The target is conjugal transfer protein TraD from Chlamydiia.

Target sequence: MNQSLEEEKKKLELKKSRLDAKEKKLKEKERKIRTRRLIELGGLVAKSGIEDLNNNELLGALLEIHEARKDEAKVKKWKEKGAKAFEKEHEEKGEALVVTFDEEPERDIKSQLRDLGFSWNRFRKEWYGYGKEEEIKKMFSNAKIEKVE

Starting minibinder sequence: SEEEEKRVLVAKQRKALAKLKKHYKKIEKLLEEKKGEDTGEQEDFFKDLKFFMIYLNVAILVSQILTPKQLQEVLEKAEDVIEDSEEVIGELQ

A model of the two together, with the target as the first chain:
């Protein structure tokens, strides 16, 4: 050993501190991802228009879905109908895109993104929206643009 | 009993939803007061909060078909969103 016990102990404490910080960040990220999924589920309810039902009507409809889910053929048809609806949305709106910047963009850039229908996701620190990837890349050449999925 | 455990969890979920509704109204008011300022990121959260409250209402309505573990998970998510809404309120004040 070319190091004192005191120096070795300090290195271990620093390493532990770094691991603790990394674990905390990972737990926070997992929490934020799960919350996003629930927000998306609420959005599906709103998109279907069923949020306008009163509580009795909504509960009744959901209980019918719960019972009907036992029929595997019906569930398969639901999946196919949903997939078709999502595919049609892609044809009309373009692709789901994520836009990220190395540093917080200027107010003008944020306004342009919002005008194009992109929204800030405070959990993932990214702009989410729909559009044609090549067009968005040309408009925001200093940003990273990725397709979702 | 499992039924009593579920009843307690659902009651906590209803309280969380009520608190989120209060935060929603407060954020709405603060955003209106700051009209014309750079609050777009808080406005984006405001939309997300509405969708989450719709989800939570649905989860409460169907609580009878959920397990206590699932109900606890819903409650934990609602508490996370309450914390996020408090952060946004602080940013706007």
């Amino acid at each position: 050993m070319n190091q004192s016990l005191e120096e070795e102990k300090k290195k271990l404490e620093l390493k532990k501190s770094r691991l603790d910080a990394k674990e905390k960040k990972l737990k926070e990220k997992e929490r934020k991802i799960r919350t996003r999924r629930l927000i998306e589920l609420g959005g599906l309810v709103a998109k279907s228009g069923i949020e306008d039902l009163n509580n009795n009507e909504l509960l009744g409809a959901l209980l019918e879905i719960h019972e009907a889910r036992k029929d595997e053929a019906k569930v398969k048809k639901w999946k196919e109908k949903g997939a078709k609806a999502f595919e049609k949305e892609h044809e009309e709106k373009g692709e789901a895109l994520v836009v990220t910047f190395d540093e917080e963009p200027e107010r003008d850039i944020k306004s342009q993104l919002r005008d194009l229908g992109f929204s800030w996701n405070r959990f993932r620190k990214e702009w989410y929206g729909y559009g044609k990837e090549e067009e968005i890349k040309k408009m925001f050449s200093n940003a990273k643009i990725e397709k979702v999925e | 009993s499992e039924e009593e455990e579920k009843r307690v969890l659902v009651a906590k979920q209803r309280k969380a939803l009520a608190k989120l509704k209060k935060h929603y109204k407060k954020i709405e008011k603060l955003l209106e007061e700051k009209k014309g300022e750079d609050t777009g990121e808080q406005e984006d959260f405001f939309k997300d909060l509405k969708f989450f409250m719709i989800y939570l209402n649905v989860a409460i309505l169907v609580s009878q078909i959920l397990t206590p573990k699932q109900l606890q998970e819903v409650l934990e998510k609602a508490e996370d969103v309450i914390e996020d809404s408090e952060e946004v309120i602080g940013e706007l004040q």

All structures and binding effects here are computed predictions, not laboratory measurements.

Lys77, in the binder's third helix, lies against target Arg34 and Leu38. What does p.Lys77Ser do?

It is predicted to boost binding greatly, and this variant becomes the template for further edits. Ser77 hydrogen-bonds to target Thr35, while binder Glu76 gains a salt bridge to Arg34. The small, neutral side chain probably fits better and relieves repulsion between lysine and arginine.

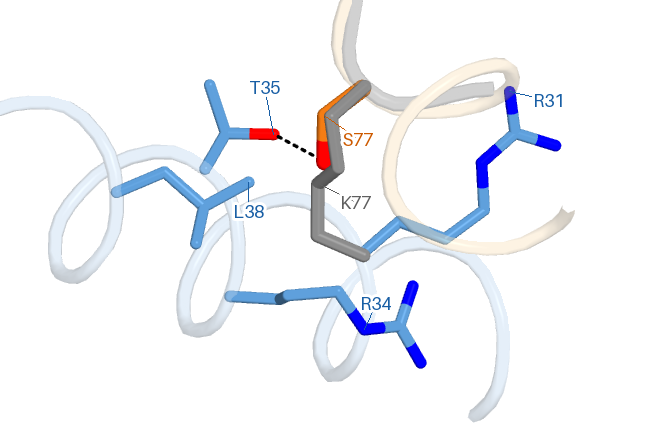
The edit p.Lys77Ser, with the old side chain gray, the new one orange, and target Arg31, Arg34, Thr35 and Leu38 blue. In every panel, a dashed line is a polar contact in that particular model; the discussion ignores those that don't recur across predictions.

Binder Phe51 covers target Ile39, Gly42, Gly43 and Ala46, Tyr55 meets target Leu38 and Leu41, and Glu73 touches target Arg34. How does p.Phe51Asn + p.Tyr55Phe + p.Glu73Gln fare?

Predicted binding is about the same, so the template stays. Asn51 no longer reaches Ala46, but the edited positions keep their other partners, suggesting that the ring at 51 and the hydroxyl at 55 are dispensable.

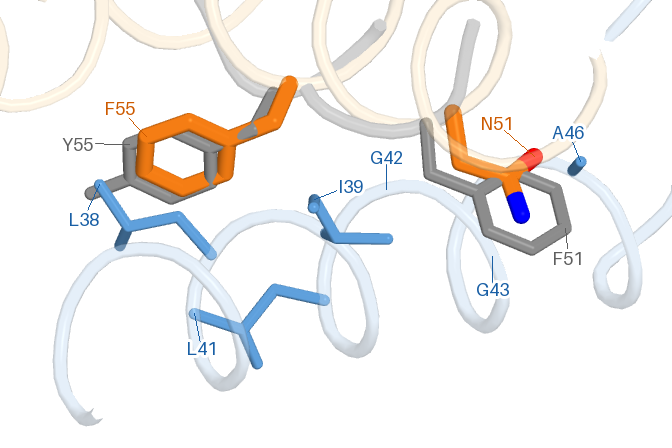
The edits p.Phe51Asn + p.Tyr55Phe beside target Leu38, Ile39, Leu41 and Ala46.

Binder Glu37 grazes target Arg107, Glu41 pairs with target Lys110 near Glu104 and Trp120, and Glu87 pairs with target Arg122. What follows from p.Glu37Tyr + p.Glu41Val + p.Glu87Asp?

Modelled binding hardly moves, and the edits are dropped. Val41 still touches Trp120, Tyr37 has no lasting partner, and Asp87 scarcely reaches Arg122. Removing repulsion from Glu104 may offset the lost salt bridges.

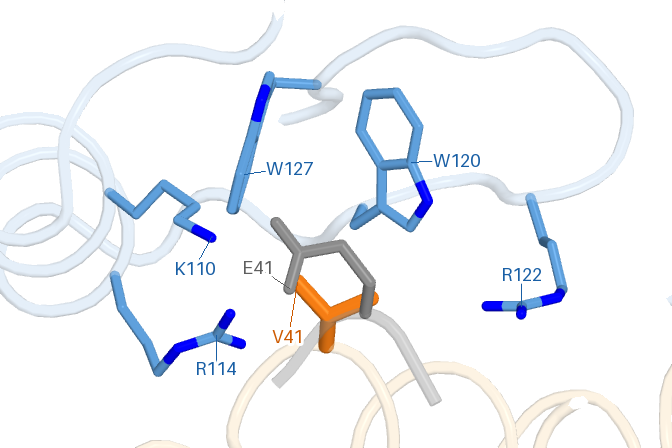
The edit p.Glu41Val near target Lys110, Arg114 and Trp120.

Binder Asp44 bonds to target Arg114 and the Trp120 backbone, Leu61 rests on target Asn55, Leu58 and Leu59, and Ser77 bonds to target Thr35. What about p.Asp44Tyr + p.Leu61Glu + p.Ser77Met?

This variant is predicted to diminish binding sharply and is set aside. It cannot be placed reliably on the target, so its contacts are unknown. Lost polar bonds, added bulk and a charge among leucines could each contribute.

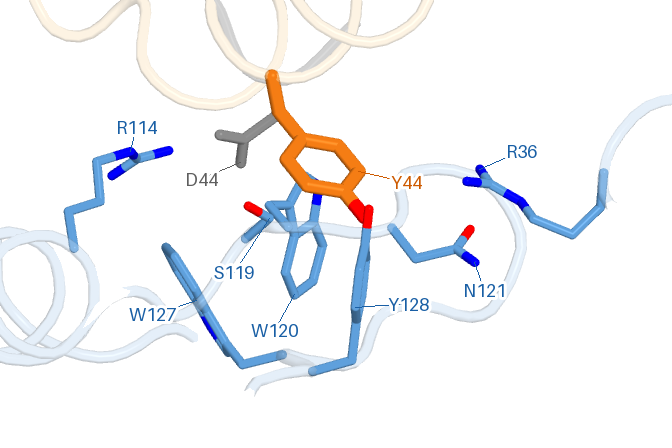
The edit p.Asp44Tyr, overlaid on the template's pose, near target Arg114, Ser119 and Trp120.

What does p.Phe51Asn do alone, removing the binder ring that spans target Ile39, Gly42, Gly43 and Ala46?

Expected binding is essentially unchanged, as is the template. Asn51 keeps all those partners but Ala46, so a medium-sized polar residue seems sufficient here.

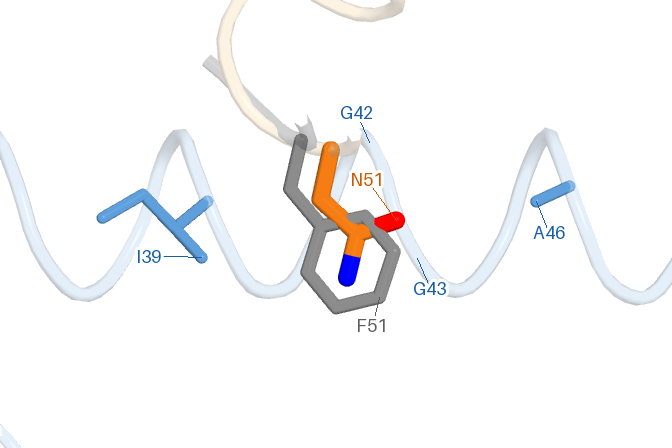
The edit p.Phe51Asn facing target Ile39, Gly42, Gly43 and Ala46.

Along the binder's second helix, Glu41 pairs with target Lys110, Leu61 meets target Asn55, Leu58 and Leu59, and Ile65 meets target Leu63 and His66. How does p.Glu41Ala + p.Leu61Phe + p.Ile65Val compare?

The combination is predicted to diminish binding and is not kept. On the target, Ala41 retains only Trp120, Phe61 only Asn55, and Val65 only His66. Poorer packing against the leucines is a plausible cause, although no edit is isolated.

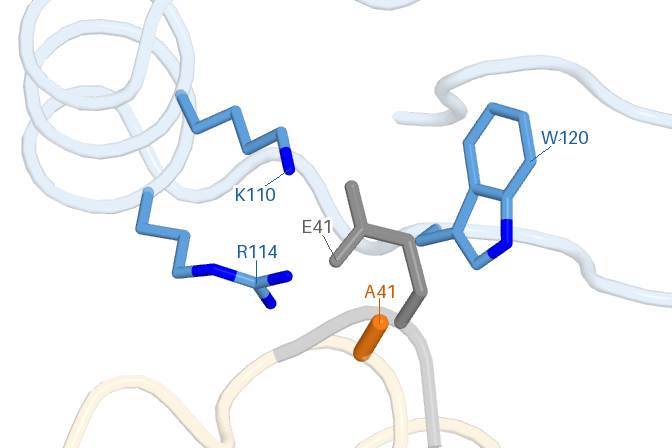
The edit p.Glu41Ala with target Lys110, Arg114 and Trp120.

Binder Glu73 leans on target Arg34. Does neutralizing it with p.Glu73Gln matter?

Computed binding holds steady, and the template keeps Glu73. Glutamine touches the same arginine, which suggests that this contact needs no charge in this template.

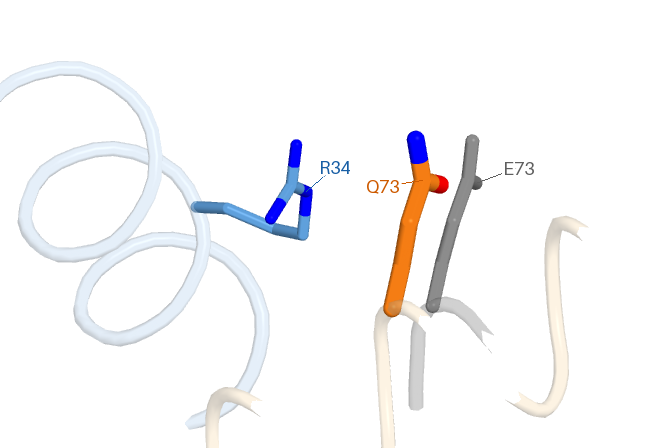
The edit p.Glu73Gln next to target Arg34.

The backbone of binder Gly40 hydrogen-bonds to target Arg114, Phe51 covers the patch around target Gly43, and Ile54 touches target Gly42 and Val45. What comes of p.Gly40Ala + p.Phe51Met + p.Ile54Asn?

Together they are predicted to diminish binding, so none is retained. Met51 preserves the ring's contacts, but Ala40 touches Arg114 without the hydrogen bond, and polar Asn54 loses Val45. Either loss might be responsible.

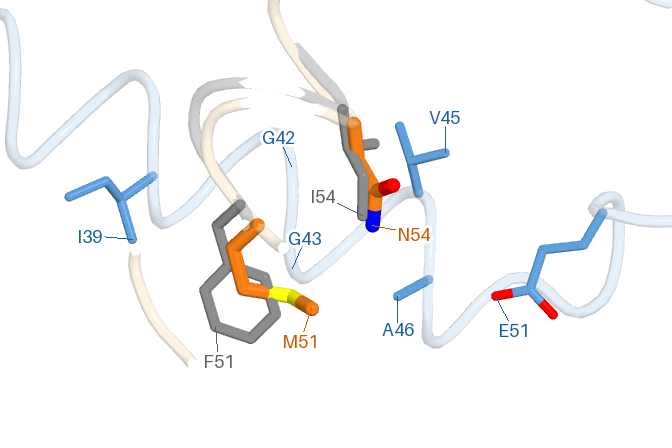
The edits p.Phe51Met + p.Ile54Asn against target Ile39, Gly42, Val45 and Ala46.

Binder Phe51 and Tyr55 lie along the target helix from Leu38 to Ala46, while Asp84 touches target Phe123. What is the effect of p.Phe51Asn + p.Tyr55Phe + p.Asp84Ala?

The set is predicted to boost binding, and all three edits enter the template. Asn51 gives up Ala46, Phe55 keeps Leu38 and Leu41, and Ala84 stays on Phe123. Alanine plausibly suits that aromatic neighbor better than a carboxylate does. The other two edits were neutral alongside p.Glu73Gln, which points toward Ala84, but it is never tested alone.

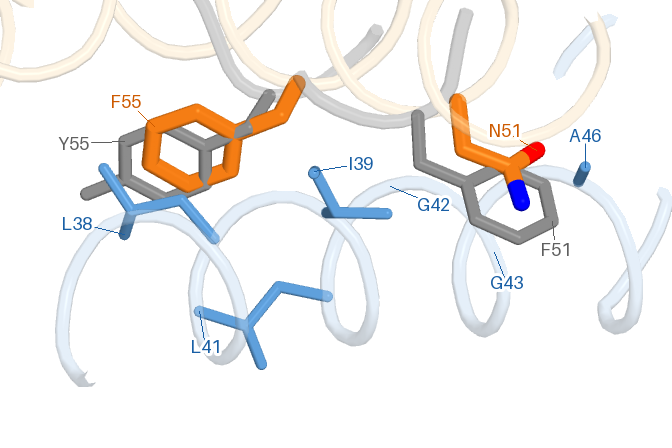
The edits p.Phe51Asn + p.Tyr55Phe along target Leu38, Ile39, Leu41 and Gly42.

Binder Asp38, in a loop, pairs with target Arg107, Asp48 pairs with target Arg36, and Gln64 brushes target Leu59 and Leu63. What happens with p.Asp38Glu + p.Asp48Glu + p.Gln64Asn?

These edits are predicted to diminish binding and are discarded. Glu48 keeps its salt bridge and adds a hydrogen bond to target Asn121, but Glu38 loses its salt bridge and Asn64 has no stable contact. Side-chain length apparently matters even when charge is conserved.

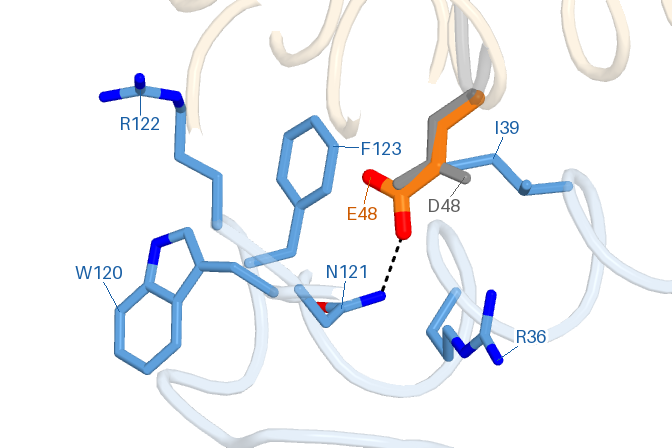
The edit p.Asp48Glu among target Arg36, Ile39 and Asn121.

Binder Glu41 and Asp44 form salt bridges to target Lys110 and Arg114, respectively, and Phe52 sits on target Leu38 and Ile39. Where does p.Glu41Tyr + p.Asp44Ser + p.Phe52Lys lead?

It is predicted to diminish binding severely, leaving the template in place. No dependable arrangement of the complex emerges. Removing acids beside basic residues and placing lysine on a hydrophobic patch are both possible causes.

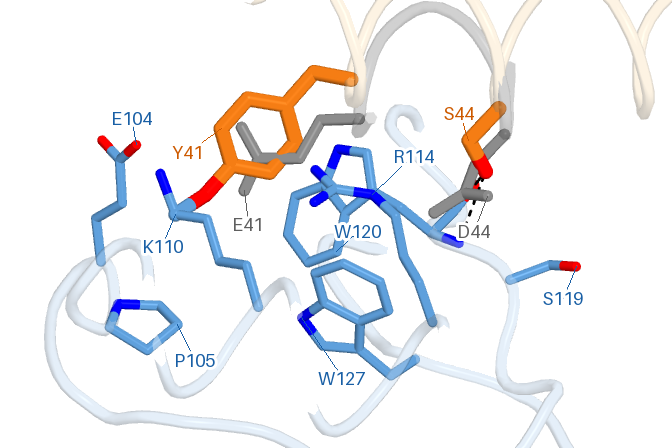
The edits p.Glu41Tyr + p.Asp44Ser near target Glu104, Lys110, Arg114 and Trp120.

In the binder's third helix, Glu73 pairs with target Arg34, Val74 skims target Leu38, and Glu91 pairs with target Arg122. How does p.Glu73Phe + p.Val74Tyr + p.Glu91Tyr turn out?

The template stays, as the variant is predicted to diminish binding. Phe73 and Tyr74 lie against Arg34 and Leu38, while Tyr91 finds no consistent partner. The aromatic packing seems not to repay the lost salt bridges.

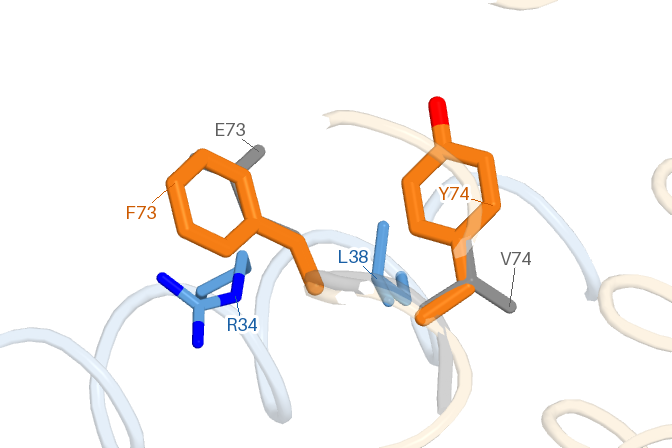
The edits p.Glu73Phe + p.Val74Tyr beside target Arg34 and Leu38.

Binder Ser77 hydrogen-bonds to target Thr35. What does p.Ser77Trp bring?

Tryptophan is predicted to diminish binding greatly, so serine remains. Like the original lysine, it contacts target Arg34 and Leu38 instead of Thr35, and binder Glu76 loses its salt bridge to Arg34. Bulk here probably disrupts the neighboring polar contacts.

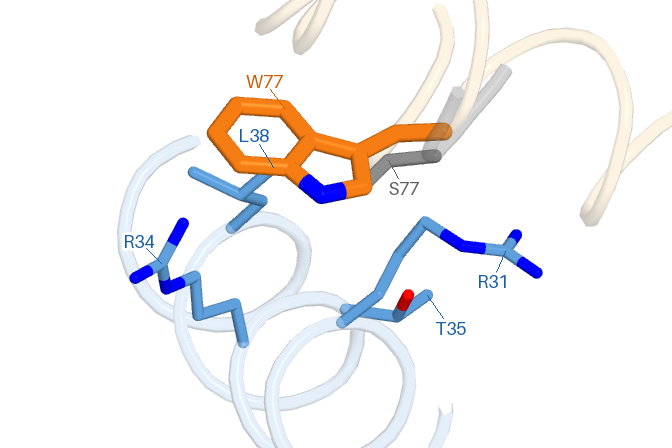
The edit p.Ser77Trp amid target Arg31, Arg34, Thr35 and Leu38.

Binder Phe45 meets target Arg122 and Phe123, Asn51 meets target Ile39, Gly42 and Gly43, and Glu87 pairs with Arg122. What results from p.Phe45Leu + p.Asn51Gly + p.Glu87Leu?

The trio is predicted to diminish binding steeply and is dropped. Leu45 keeps its partners, but Gly51 makes only faint contact and Leu87 loses Arg122. Glycine may also destabilize the helix, though the effects cannot be separated.

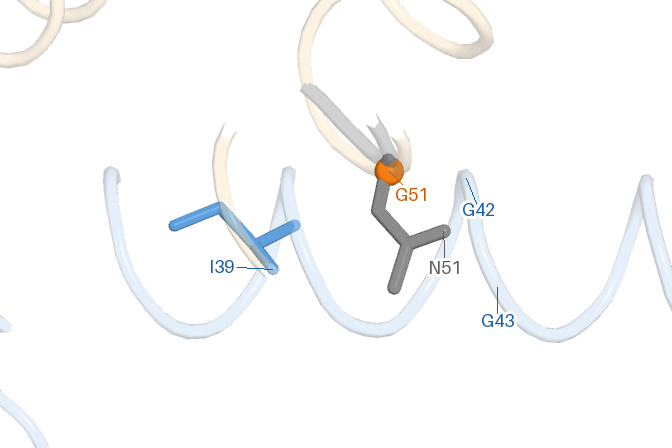
The edit p.Asn51Gly opposite target Ile39, Gly42 and Gly43.

Binder Glu91 forms a salt bridge with target Arg122. How does p.Glu91Gln affect the design?

The amide is predicted to diminish binding, and Glu91 stays. Gln91 still hydrogen-bonds to Arg122 and is similar in size, so the negative charge itself appears to count.

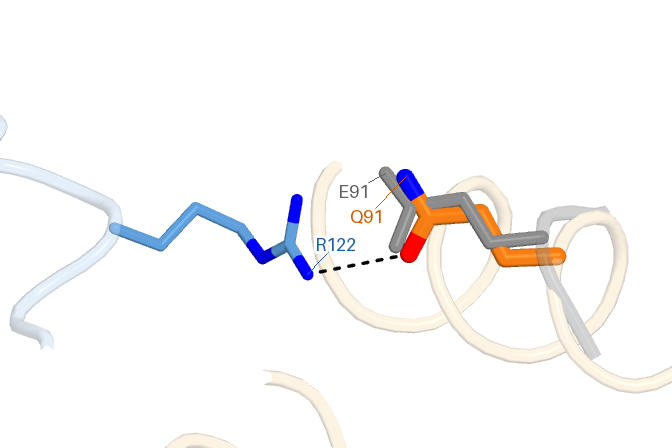
The edit p.Glu91Gln with target Arg122.

Binder Asp44 pairs with target Arg114, touches Ser119 and hydrogen-bonds to the Trp120 backbone. What if p.Asp44Phe is introduced?

It is predicted to diminish binding and is not adopted. The ring contacts target Arg114, Ser119, Trp120 and Trp127, but the aspartate's polar bonds vanish, as does the bond from binder Gly40 to Arg114. This site seems to reward polar partners over wider packing.

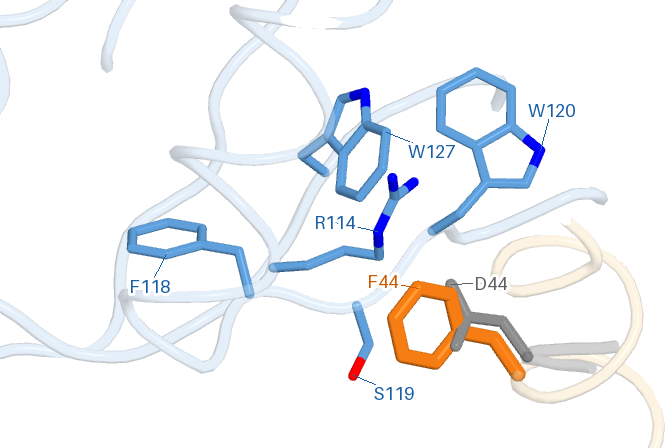
The edit p.Asp44Phe beside target Arg114, Ser119, Trp120 and Trp127.

Binder Glu76 touches target Arg31 and pairs with Arg34, while binder Val81 and Ala84 meet target Phe123. What does p.Glu76Ala + p.Val81Ile + p.Ala84Val yield?

Predicted to diminish binding, this variant is left behind. Ile81 adds target Thr35 and Ile39, and Val84 adds target Arg122, but Ala76 cannot form the salt bridge. That loss, or crowding near Phe123, may outweigh the additions.

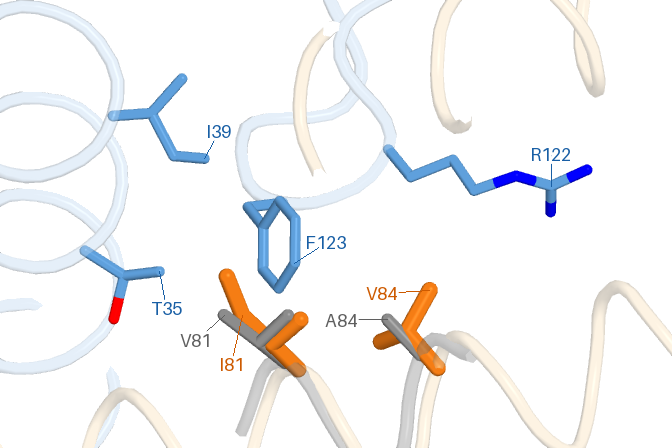
The edits p.Val81Ile + p.Ala84Val near target Thr35, Ile39, Arg122 and Phe123.

Binder Asp48 pairs with target Arg36 and rests against Ile39. What is expected of p.Asp48Phe?

The edit is predicted to diminish binding strongly, so Asp48 stays. Phe48 touches target Ile39 and Asn121 but loses Arg36, while binder Leu61 and Ile65 part from target Leu59 and Leu63. Besides removing a salt bridge, the ring may shift the helix.

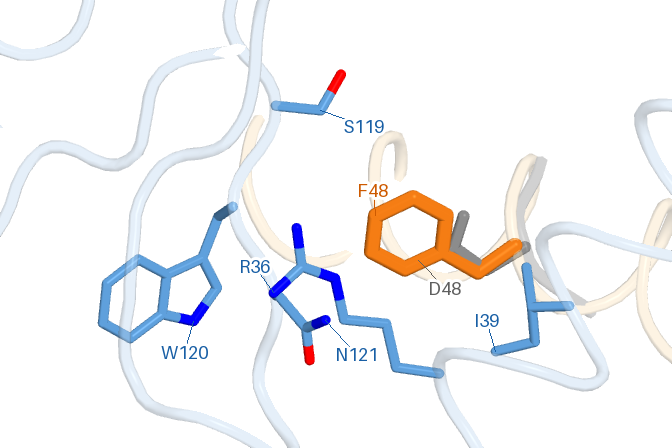
The edit p.Asp48Phe facing target Arg36, Ile39 and Asn121.

The best design overall carries p.Phe51Asn + p.Tyr55Phe + p.Lys77Ser + p.Asp84Ala, which together are predicted to boost binding greatly over the start.

Final sequence: SEEEEKRVLVAKQRKALAKLKKHYKKIEKLLEEKKGEDTGEQEDFFKDLKNFMIFLNVAILVSQILTPKQLQEVLESAEDVIEASEEVIGELQ

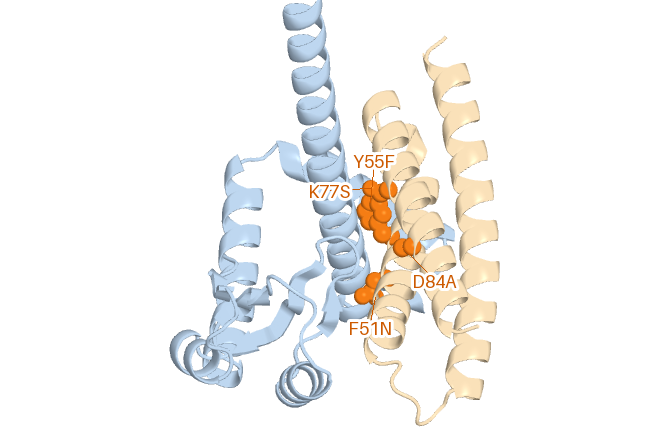
The final complex, with the target pale blue, the binder pale orange, and side chains that differ from the start as orange spheres.

The predictions favor a binder that meets TraD's arginines with acids. The clearest cases are binder Asp44, Asp48 and Glu91, facing target Arg114, Arg36 and Arg122, respectively. Binder Asp38, Glu76 and Glu87 make similar pairs, with evidence only from combined edits, while the charges at 41 and 73 appear more negotiable. At binder position 77, the predictions prefer a small hydrogen-bonding partner for target Thr35.

They also favor keeping hydrophobic binder residues at 52, 54 and 55 against the target helix around Leu38 and Val45, and Leu61 and Ile65 against the target's leucines, although these positions are not tested singly. Binder position 51 accepts phenylalanine or asparagine, and alanine probably suits position 84 beside target Phe123. The predictions argue against lysine or bulk at binder position 77, aromatic rings at 44 and 48, and neutralizing 91, and more tentatively against glycine at 51 or charges at 52 and 61.